# Nanobody variants against RusA

The target is the crossover junction endodeoxyribonuclease RusA from Nocardiopsaceae.

Target sequence: MTTPTTGRTVIVTLPPKLPLLSSNQRPHWATKARRTRLIRDTAAWTTRALREAPMQRAVVTAVVHPKTNRQFDPDNYHPTAKAALDGVVDAGLLPDDDKRHVIRTSYEAGPKTPEGWRFELRIEEVA

Starting nanobody, numbered sequentially along the chain: EVQLVESGGGVVQPGGSLRLSCAASGSVTLDLIAYWYRQAAGIERELIATILNVGIPRYVDSVKGRFTISRDNSENTMYLQMNSLRAEDTGLYYCAAGQIEDERLVFYWGQGTLVTVSS

Structure prediction before any mutation:
């Protein structure tokens, strides 16, 4: 569970009103494709705006903020996490999202956000 | 018509302080992702601070501890408090905002406000 990190931590927080993808949902394929691209592009722009130097290897935590008290499994947001991580790669923060570069991906539930469901990636550089 | 309008720039001596404002109007809100950039003469714009809708600010190393970004949701206004100003902080300061419109990411830019740090 604990990962020894000696580098910096980069947090890519996606804006509100971004329609997230959950494996619990069954949207039409065209809607899923459109939302995947939107999440990816939004993550890329957010990451570019941070202007962090590239890193070679990282541990990634996807943090999902629910709108309400209803219990949920943050692991169900892996489609959002994949799309967002693709955006991080597009922005050049990581060379690729394969196991050479993303050592592991974990999922956490964050505090509720009343403006709606929110998503962020916590990216911890490792040596 | 969508506008971001910066204000608060001026001439200040080294070590001094300025507070910049960025007011959003029209369909633009600063409750998503908002940024401050600066541009010195002949150089590309440099992102210096970011504030996200949950109020978590981020700064580049050159301004950490000296600059503070904040937001007033009730006035749809973002601020940049600049302390301990140095000559290298001279430049045109821009605000920018990104928001989701019709399932697309759209960015808006202000016109900039000039900050001059000189004796």
């Amino acid at each position: 569970m604990t990962t020894p990190t000696t580098g910096r931590t980069v947090i890519v927080t996606l804006p509100p009103k971004l329609p997230l993808l959950s494996s619990n949902q069954r949207p039409h394929w065209a809607t899923k494709a459109r939302r995947t691209r939107l999440i990816r592009d939004t993550a890329a722009w957010t990451t570019r705006a941070l202007r962090e130097a590239p890193m070679q290897r990282a541990v990634v935590t996807a943090v999902v903020h629910p709108k309400t008290n209803r219990q949920f499994d943050p692991d169900n947001y892996h489609p959002t996490a994949k799309a967002a991580l693709d955006g991080v790669v597009d922005a050049g923060l990581l060379p690729d999202d394969d196991k050479r570069h993303v050592i592991r991906t974990s999922y956490e539930a964050g505090p509720k956000t009343p403006e709606g469901w929110r998503f962020e990636l916590r990216i911890e550089e490792v040596a | 018509e969508v506008q971001l309008v910066e204000s608060g720039g001026g001439v200040v001596q080294p070590g001094g302080s300025l507070r910049l404002s960025c007011a959003a109007s029209g369909s633009v809100t600063l409750d998503l992702i908002a940024y401050w950039y600066r541009q010195a003469a002949g150089i590309e714009r440099e992102l210096i601070a970011t504030i996200l809708n949950v109020g978590i600010p981020r700064y580049v190393d050159s301004v950490k501890g000296r600059f503070t970004i904040s937001r007033d949701n009730s006035e749809n206004t973002m601020y940049l408090q600049m302390n301990s100003l140095r000559a290298e902080d001279t430049g045109l300061y821009y605000c920018a905002a990104g928001q989701i419109e019709d399932e697309r990411l759209v960015f808006y830019w202000g016109q900039g406000t000039l900050v001059t740090v000189s004796s």

Nothing here has been measured; all structures and effects on binding are computed predictions.

1. The binder takes I to N at position 33 in CDR1 and L to S at position 105 in CDR3. I33 rests against target P15, and L105 against target T42 and W45. Predicted binding is greatly diminished by the pair, and the starting design remains the parent sequence. The variant cannot be placed reliably on the target, perhaps because smaller polar side chains give up hydrophobic contact.

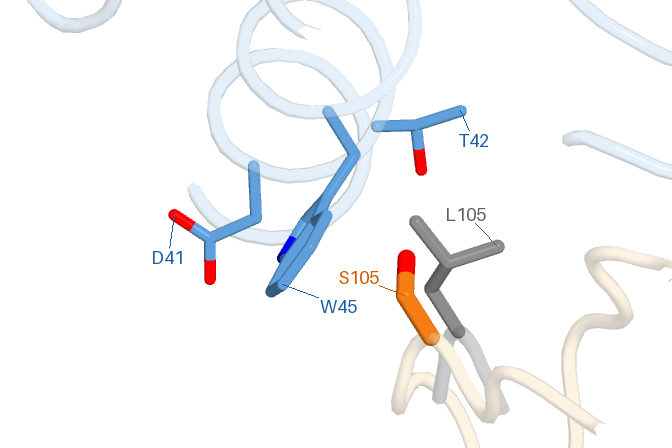
L to S at position 105, overlaid on the parent's pose, with the old side chain gray, the new one orange and target D41, T42 and W45 blue. Dashes in these pictures mark polar contacts in a single prediction; the text counts only contacts that most of the models share.

2. Next is E to N at position 103 in CDR3, where the glutamate forms a salt bridge with target R34. The mutation seems to hurt predicted binding and is not kept. No dependable pose emerges, but the likely cost is the charge, since neutral asparagine cannot form that bridge.

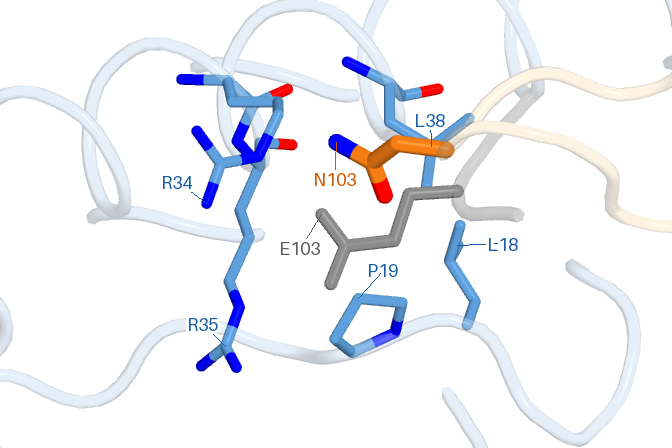
E to N at position 103, overlaid on the parent's pose, with target L18, P19, R34, R35 and L38.

3. This variant has N to H at position 53 and V to T at position 54, both in CDR2. N53 lies against target P16, while V54 only grazes target E115 and R118. It is a keeper, predicted to bind far better, and becomes the parent sequence. H53 hydrogen-bonds to the target's T13 backbone and R118 and lies along T13, L14 and P15; binder T54 also meets T13. Binder T50 gains a hydrogen bond to the backbone of target A49, and binder L52 reaches target T46 and A49. The whole loop appears better seated, though neither mutation can be credited alone.

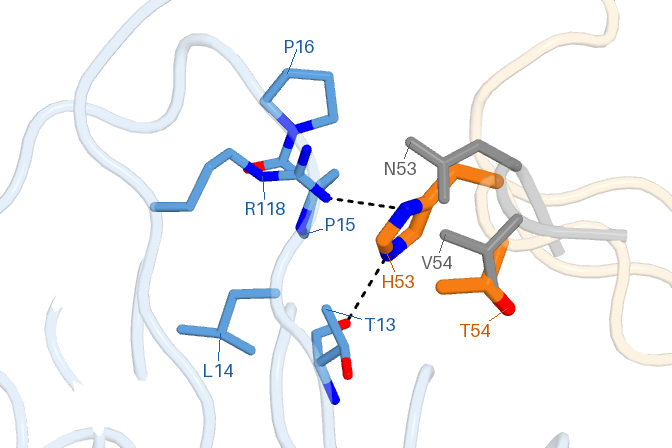
N to H at position 53 and V to T at position 54, with the earlier binder overlaid on the variant's pose, beside target T13, L14, P15, P16 and R118.

4. Modeled here are I to W at position 100 and F to I at position 107, CDR3 residues that touch target L38 and W45 respectively. The pair appears to impair predicted binding severely and is discarded. W100 contacts target K17, L18 and L38 and hydrogen-bonds to the P16 backbone, but I107 has no lasting partner. Binder Y35, T50 and L52 lose contacts, and binder R58 nears the like-charged target R51. These costs plausibly outweigh what the tryptophan adds.

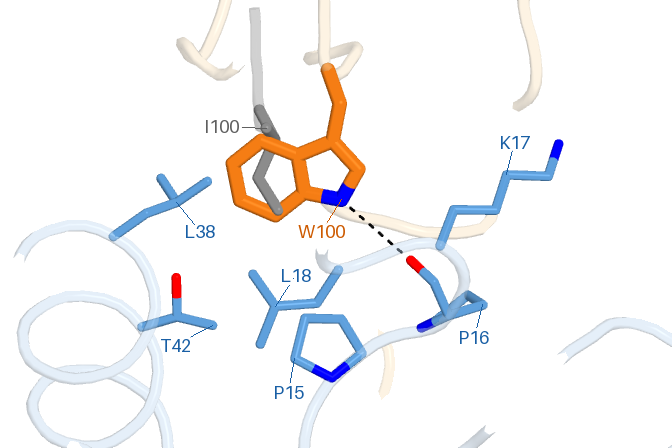
I to W at position 100, with target P15, P16, K17, L18, L38 and T42.

5. CDR2 receives T to R at position 50 and Y to T at position 59. T50 sits against target A49 and hydrogen-bonds to its backbone; Y59 only brushes target R51. The variant is predicted to bind far less tightly than the parent sequence, which stays. R50 meets target L50, T59 makes no stable contact, and the binder shifts, losing its L52 contacts with target T46 and A49 and its R58 hydrogen bond to target L50. Arginine may be too long to sit so near this helix.

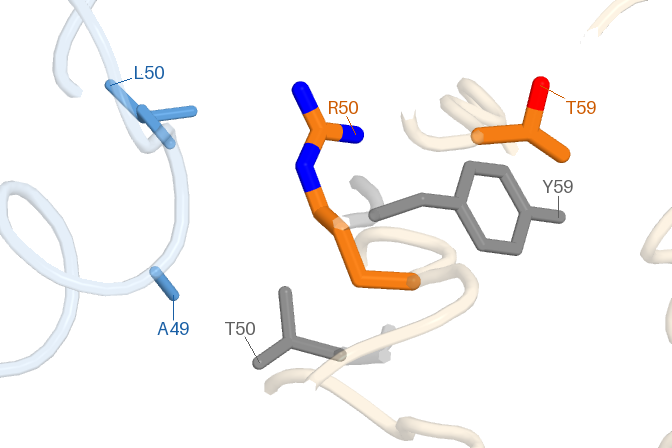
T to R at position 50 and Y to T at position 59, with target A49 and L50.

6. Binder L105 leans on target W45. Under L to T at position 105, predicted affinity goes down, so leucine is retained. Threonine still touches W45, and the contacts alone do not explain the drop. A shorter, more polar side chain probably covers this surface less well.

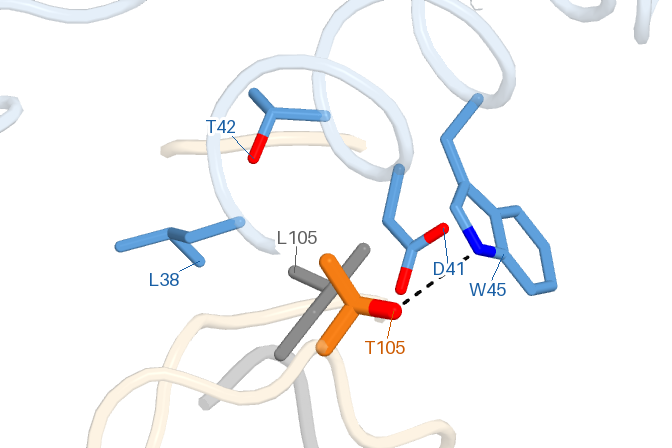
L to T at position 105, with target L38, D41, T42 and W45.

7. Here F to K at position 107 is examined, replacing a ring that lies against target W45. Computed binding is sharply diminished, and the parent sequence stands. There is no trustworthy pose to inspect, but a flexible, charged lysine presumably cannot replace the broad hydrophobic contact between the rings.

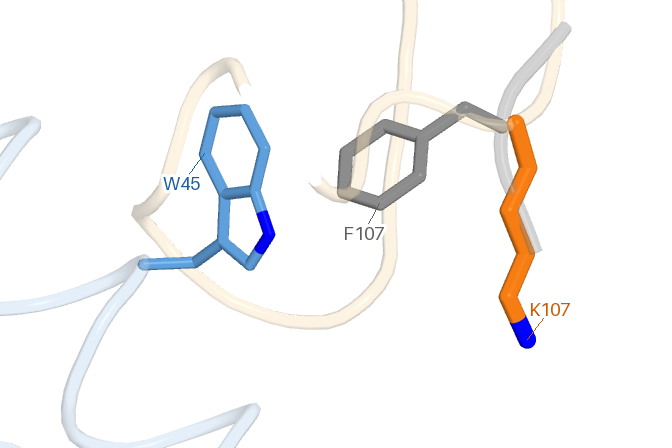
F to K at position 107, overlaid on the parent's pose, with target W45.

8. L to R at position 105 changes another binder residue in contact with target W45. It seems to hurt predicted binding badly and is set aside. The binder's placement becomes uncertain. Together with the threonine variant, this suggests that the position suits a medium-sized nonpolar side chain, even with the acidic target D41 nearby.

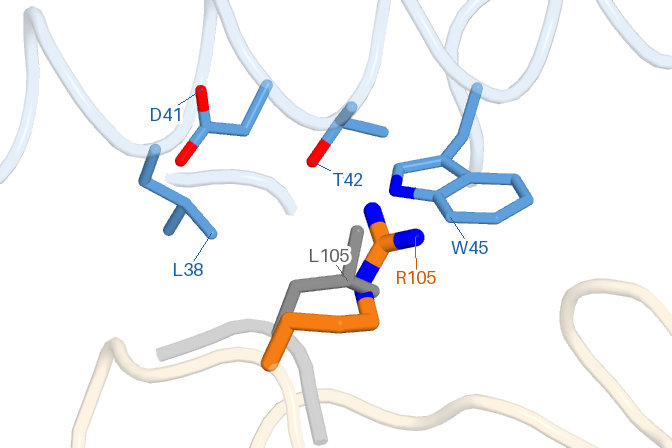
L to R at position 105, overlaid on the parent's pose, with target L38, D41, T42 and W45.

9. This variant has L to F at position 32 in CDR1, where leucine contacts target P15. Predicted to bind far better, it is kept as the parent sequence. F32 spans target P15 and T42. Binder I56 and I100 gain contacts with target L50 and L18 respectively, although binder H53 no longer rests on target T13. The larger ring likely fills space between the target's loop and helix.

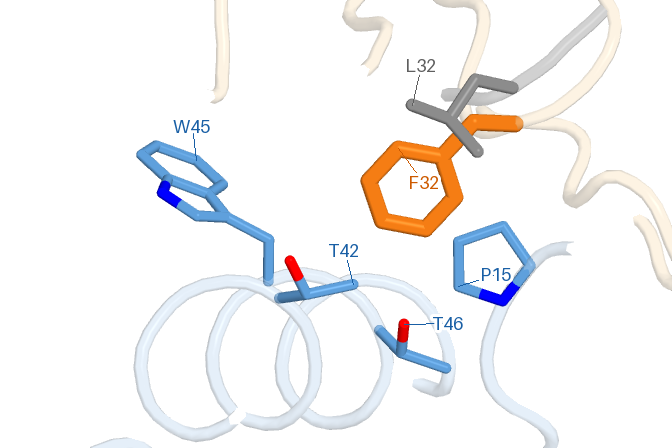
L to F at position 32, with target P15, T42, W45 and T46.

10. What is modeled in this case is L to V at position 52, shortening a side chain that touches target T46, A49 and L50. It appears to leave predicted binding unaffected, and leucine stays. V52 keeps target A49 and L50, while binder I33 picks up target T46 and binder I100 loses target L18. Valine seems to preserve enough of the hydrophobic contact.

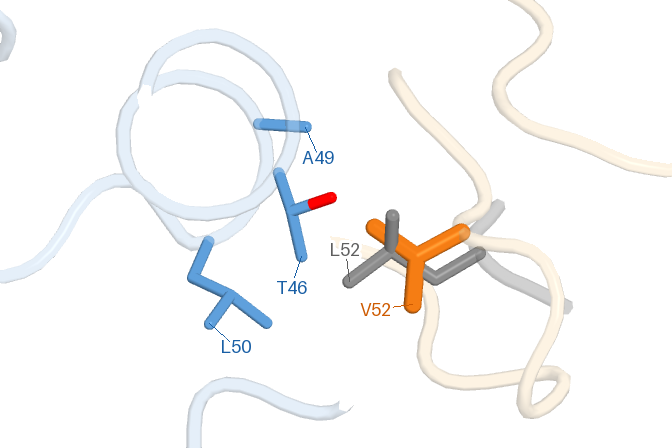
L to V at position 52, with target T46, A49 and L50.

11. F to L at position 32 is combined with L to V at position 52. F32 touches target P15 and T42, and L52 touches target T46, A49 and L50. The variant is expected to bind less tightly than the parent sequence and is not adopted. L32 meets target P15 and W45, V52 keeps target A49 and L50, and binder Y35 hydrogen-bonds to W45. Because valine alone is neutral, the loss points to removal of the phenylalanine ring, with its reach to T42.

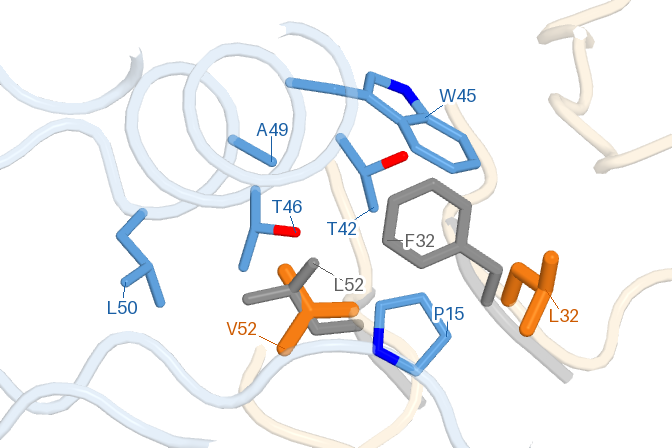
F to L at position 32 and L to V at position 52, with target P15, T42, W45, T46, A49 and L50.

12. Binder D31 skims target P16, and binder L105 now lies against target D41 and W45. Under D to N at position 31 and L to I at position 105, predicted affinity goes up, and both enter the parent sequence. N31 only grazes target P15, while I105 contacts target D41 and T42. Binder F32 adds target W45, and binder H53 regains its contact with target T13 and hydrogen bond to R118, though binder I56, I100 and E103 lose contacts. Isoleucine may fit the helix better, but removing the charge at position 31 could also matter.

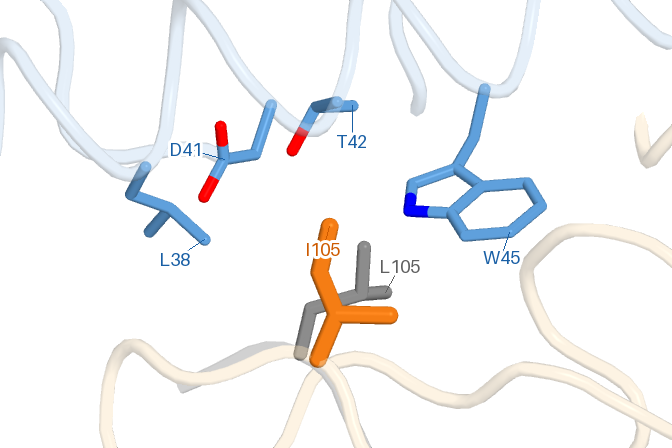
L to I at position 105, with target L38, D41, T42 and W45.

13. Here L to G at position 52 and R to H at position 104 are examined. L52 rests on target T46 and A49, whereas R104 hardly reaches target L38. Predicted binding is greatly diminished, and neither is retained. The binder adopts a different pose, with G52 brushing target W45 and H104 lacking a consistent partner. Losing the leucine may remove a support for CDR2, though its effect is not isolated.

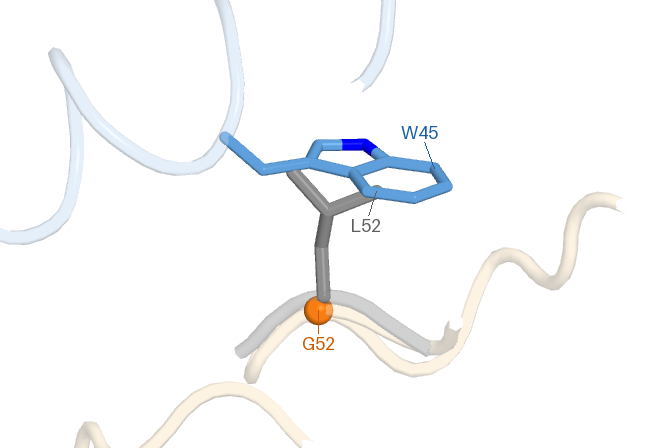
L to G at position 52, with the earlier binder overlaid on the variant's pose, beside target W45.

14. L to H at position 52 replaces the same leucine against target T46 and A49. It seems to hurt modeled binding greatly, so the parent sequence is unchanged. H52 touches target T13 and T46 but not A49, and neighboring binder H53 loses its hydrogen bond to target R118. A polar ring probably fits this site poorly and disturbs the adjacent histidine.

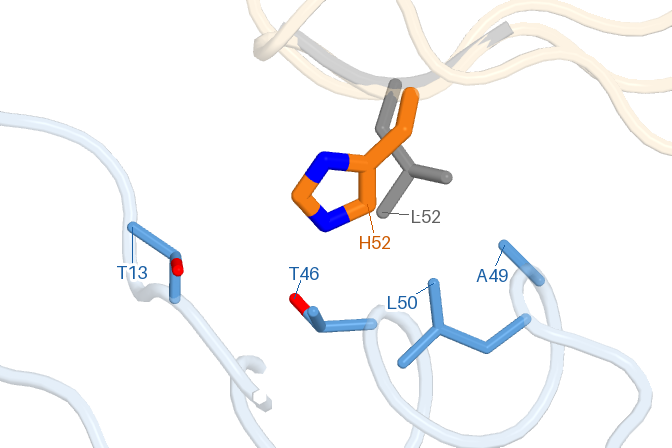
L to H at position 52, with target T13, T46, A49 and L50.

15. This variant has I to L at position 56 in CDR2, where isoleucine makes only glancing contact with target L50. The prediction is no gain and no loss in binding, and isoleucine remains. Leucine's contact is just as faint, so the exchange of similar side chains likely matters little at this edge.

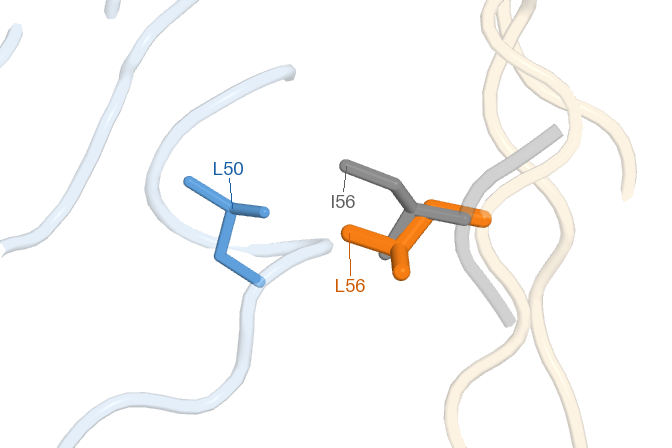
I to L at position 56, with target L50.

16. Modeled next are E to Y at position 103 and I to Q at position 105. E103 forms salt bridges with target R34 and R35 and touches P19 and L38; I105 lies against target D41 and T42. The pair appears to impair predicted binding severely and is dropped. Y103 touches target R34 and L38 without the bridges. Q105 hydrogen-bonds to target T42 and the D41 backbone and meets W45, while binder L52 loses target T46. The new hydrogen bonds apparently cannot repay the lost charge pairing and the cost of burying a polar group.

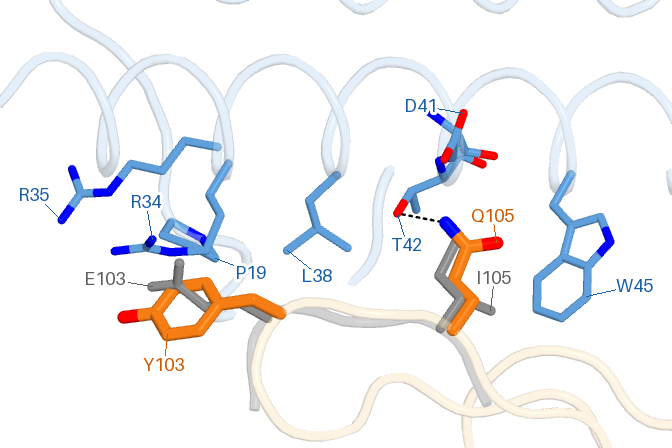
E to Y at position 103 and I to Q at position 105, with target P19, R34, R35, L38, D41, T42 and W45.

17. The binder takes Y to L at position 59 and E to R at position 103. Y59 just skirts target R51, while E103 pairs with target R34 and R35. The variant is predicted to bind far less tightly than the parent sequence, which is retained. It sits differently, with R103 hydrogen-bonded to the backbone of target T9 and L59 without lasting contact. Repulsion from the target arginines is a likely cause.

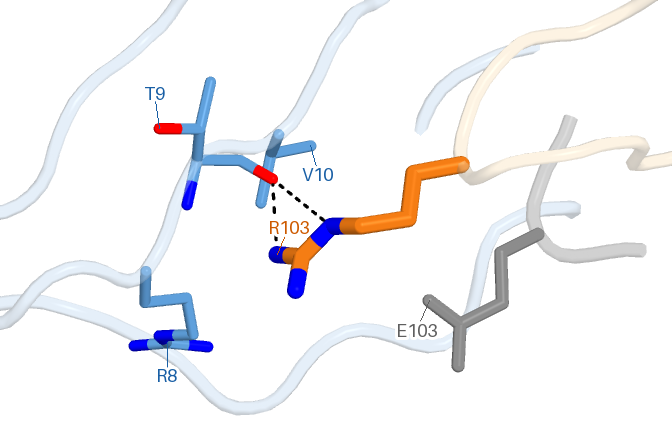
E to R at position 103, with the earlier binder overlaid on the variant's pose, beside target R8, T9 and V10.

18. Binder L52 contacts target T46 and A49. Under L to I at position 52, predicted affinity holds steady, and the parent sequence keeps leucine. I52 meets target L50 instead, while binder H53 gains target L14 and loses its hydrogen bond to R118. As with valine, an aliphatic side chain seems sufficient even when its partners change.

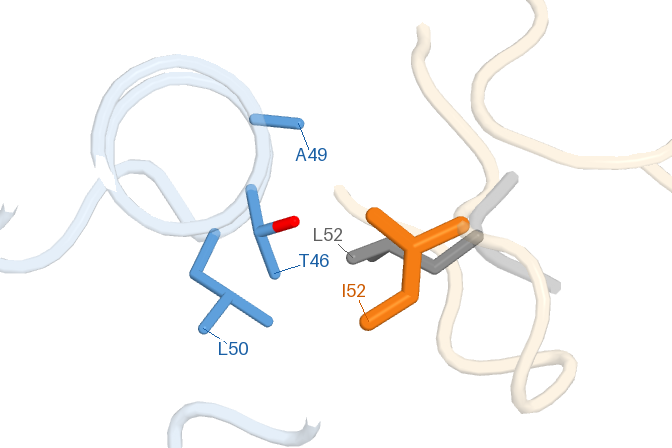
L to I at position 52, with target T46, A49 and L50.

The best design overall is variant 12, which differs from the start by carrying N31, F32, H53, T54 and I105. It is predicted to bind far better than the start, and its interface is modeled with confidence.

Final sequence: EVQLVESGGGVVQPGGSLRLSCAASGSVTLNFIAYWYRQAAGIERELIATILHTGIPRYVDSVKGRFTISRDNSENTMYLQMNSLRAEDTGLYYCAAGQIEDERIVFYWGQGTLVTVSS

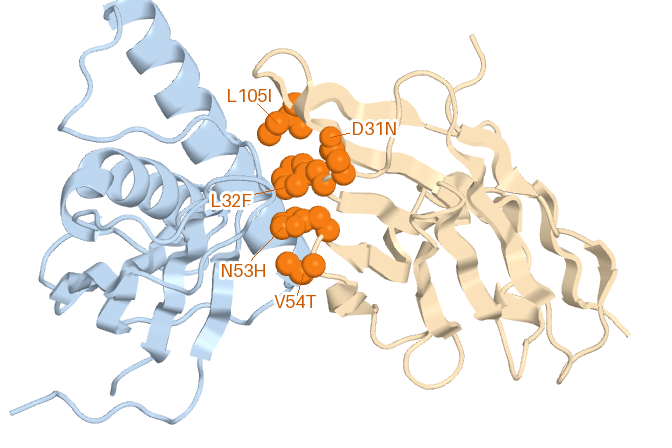
The whole final complex, with the target pale blue, the binder pale orange and the side chains that differ from the start as orange spheres.

The predictions favor a binder that covers the target helix from L38 to L50, and the neighboring P15, with mostly nonpolar side chains. On the binder, that means phenylalanine at position 32 to span loop and helix, phenylalanine at 107 against target W45, leucine, valine or isoleucine at 52, and isoleucine or leucine at 105. Binder I33, T50 and I100 complete this surface, though each is mutated only alongside another residue.

Around that surface, the favored design has glutamate at position 103 facing target R34 and R35, and the H53 and T54 pair against the target strand at T13. Binder R58 forms a salt bridge with target E52, but its importance is untested. The predictions disfavor polar or positively charged residues at binder position 105, lysine at 107, histidine at 52 and loss of the negative charge at 103. Paired mutations also argue, less directly, against glycine at 52 and bulkier residues at 50 and 100. Added hydrogen bonds do not appear to make up for lost hydrophobic contact or salt bridges.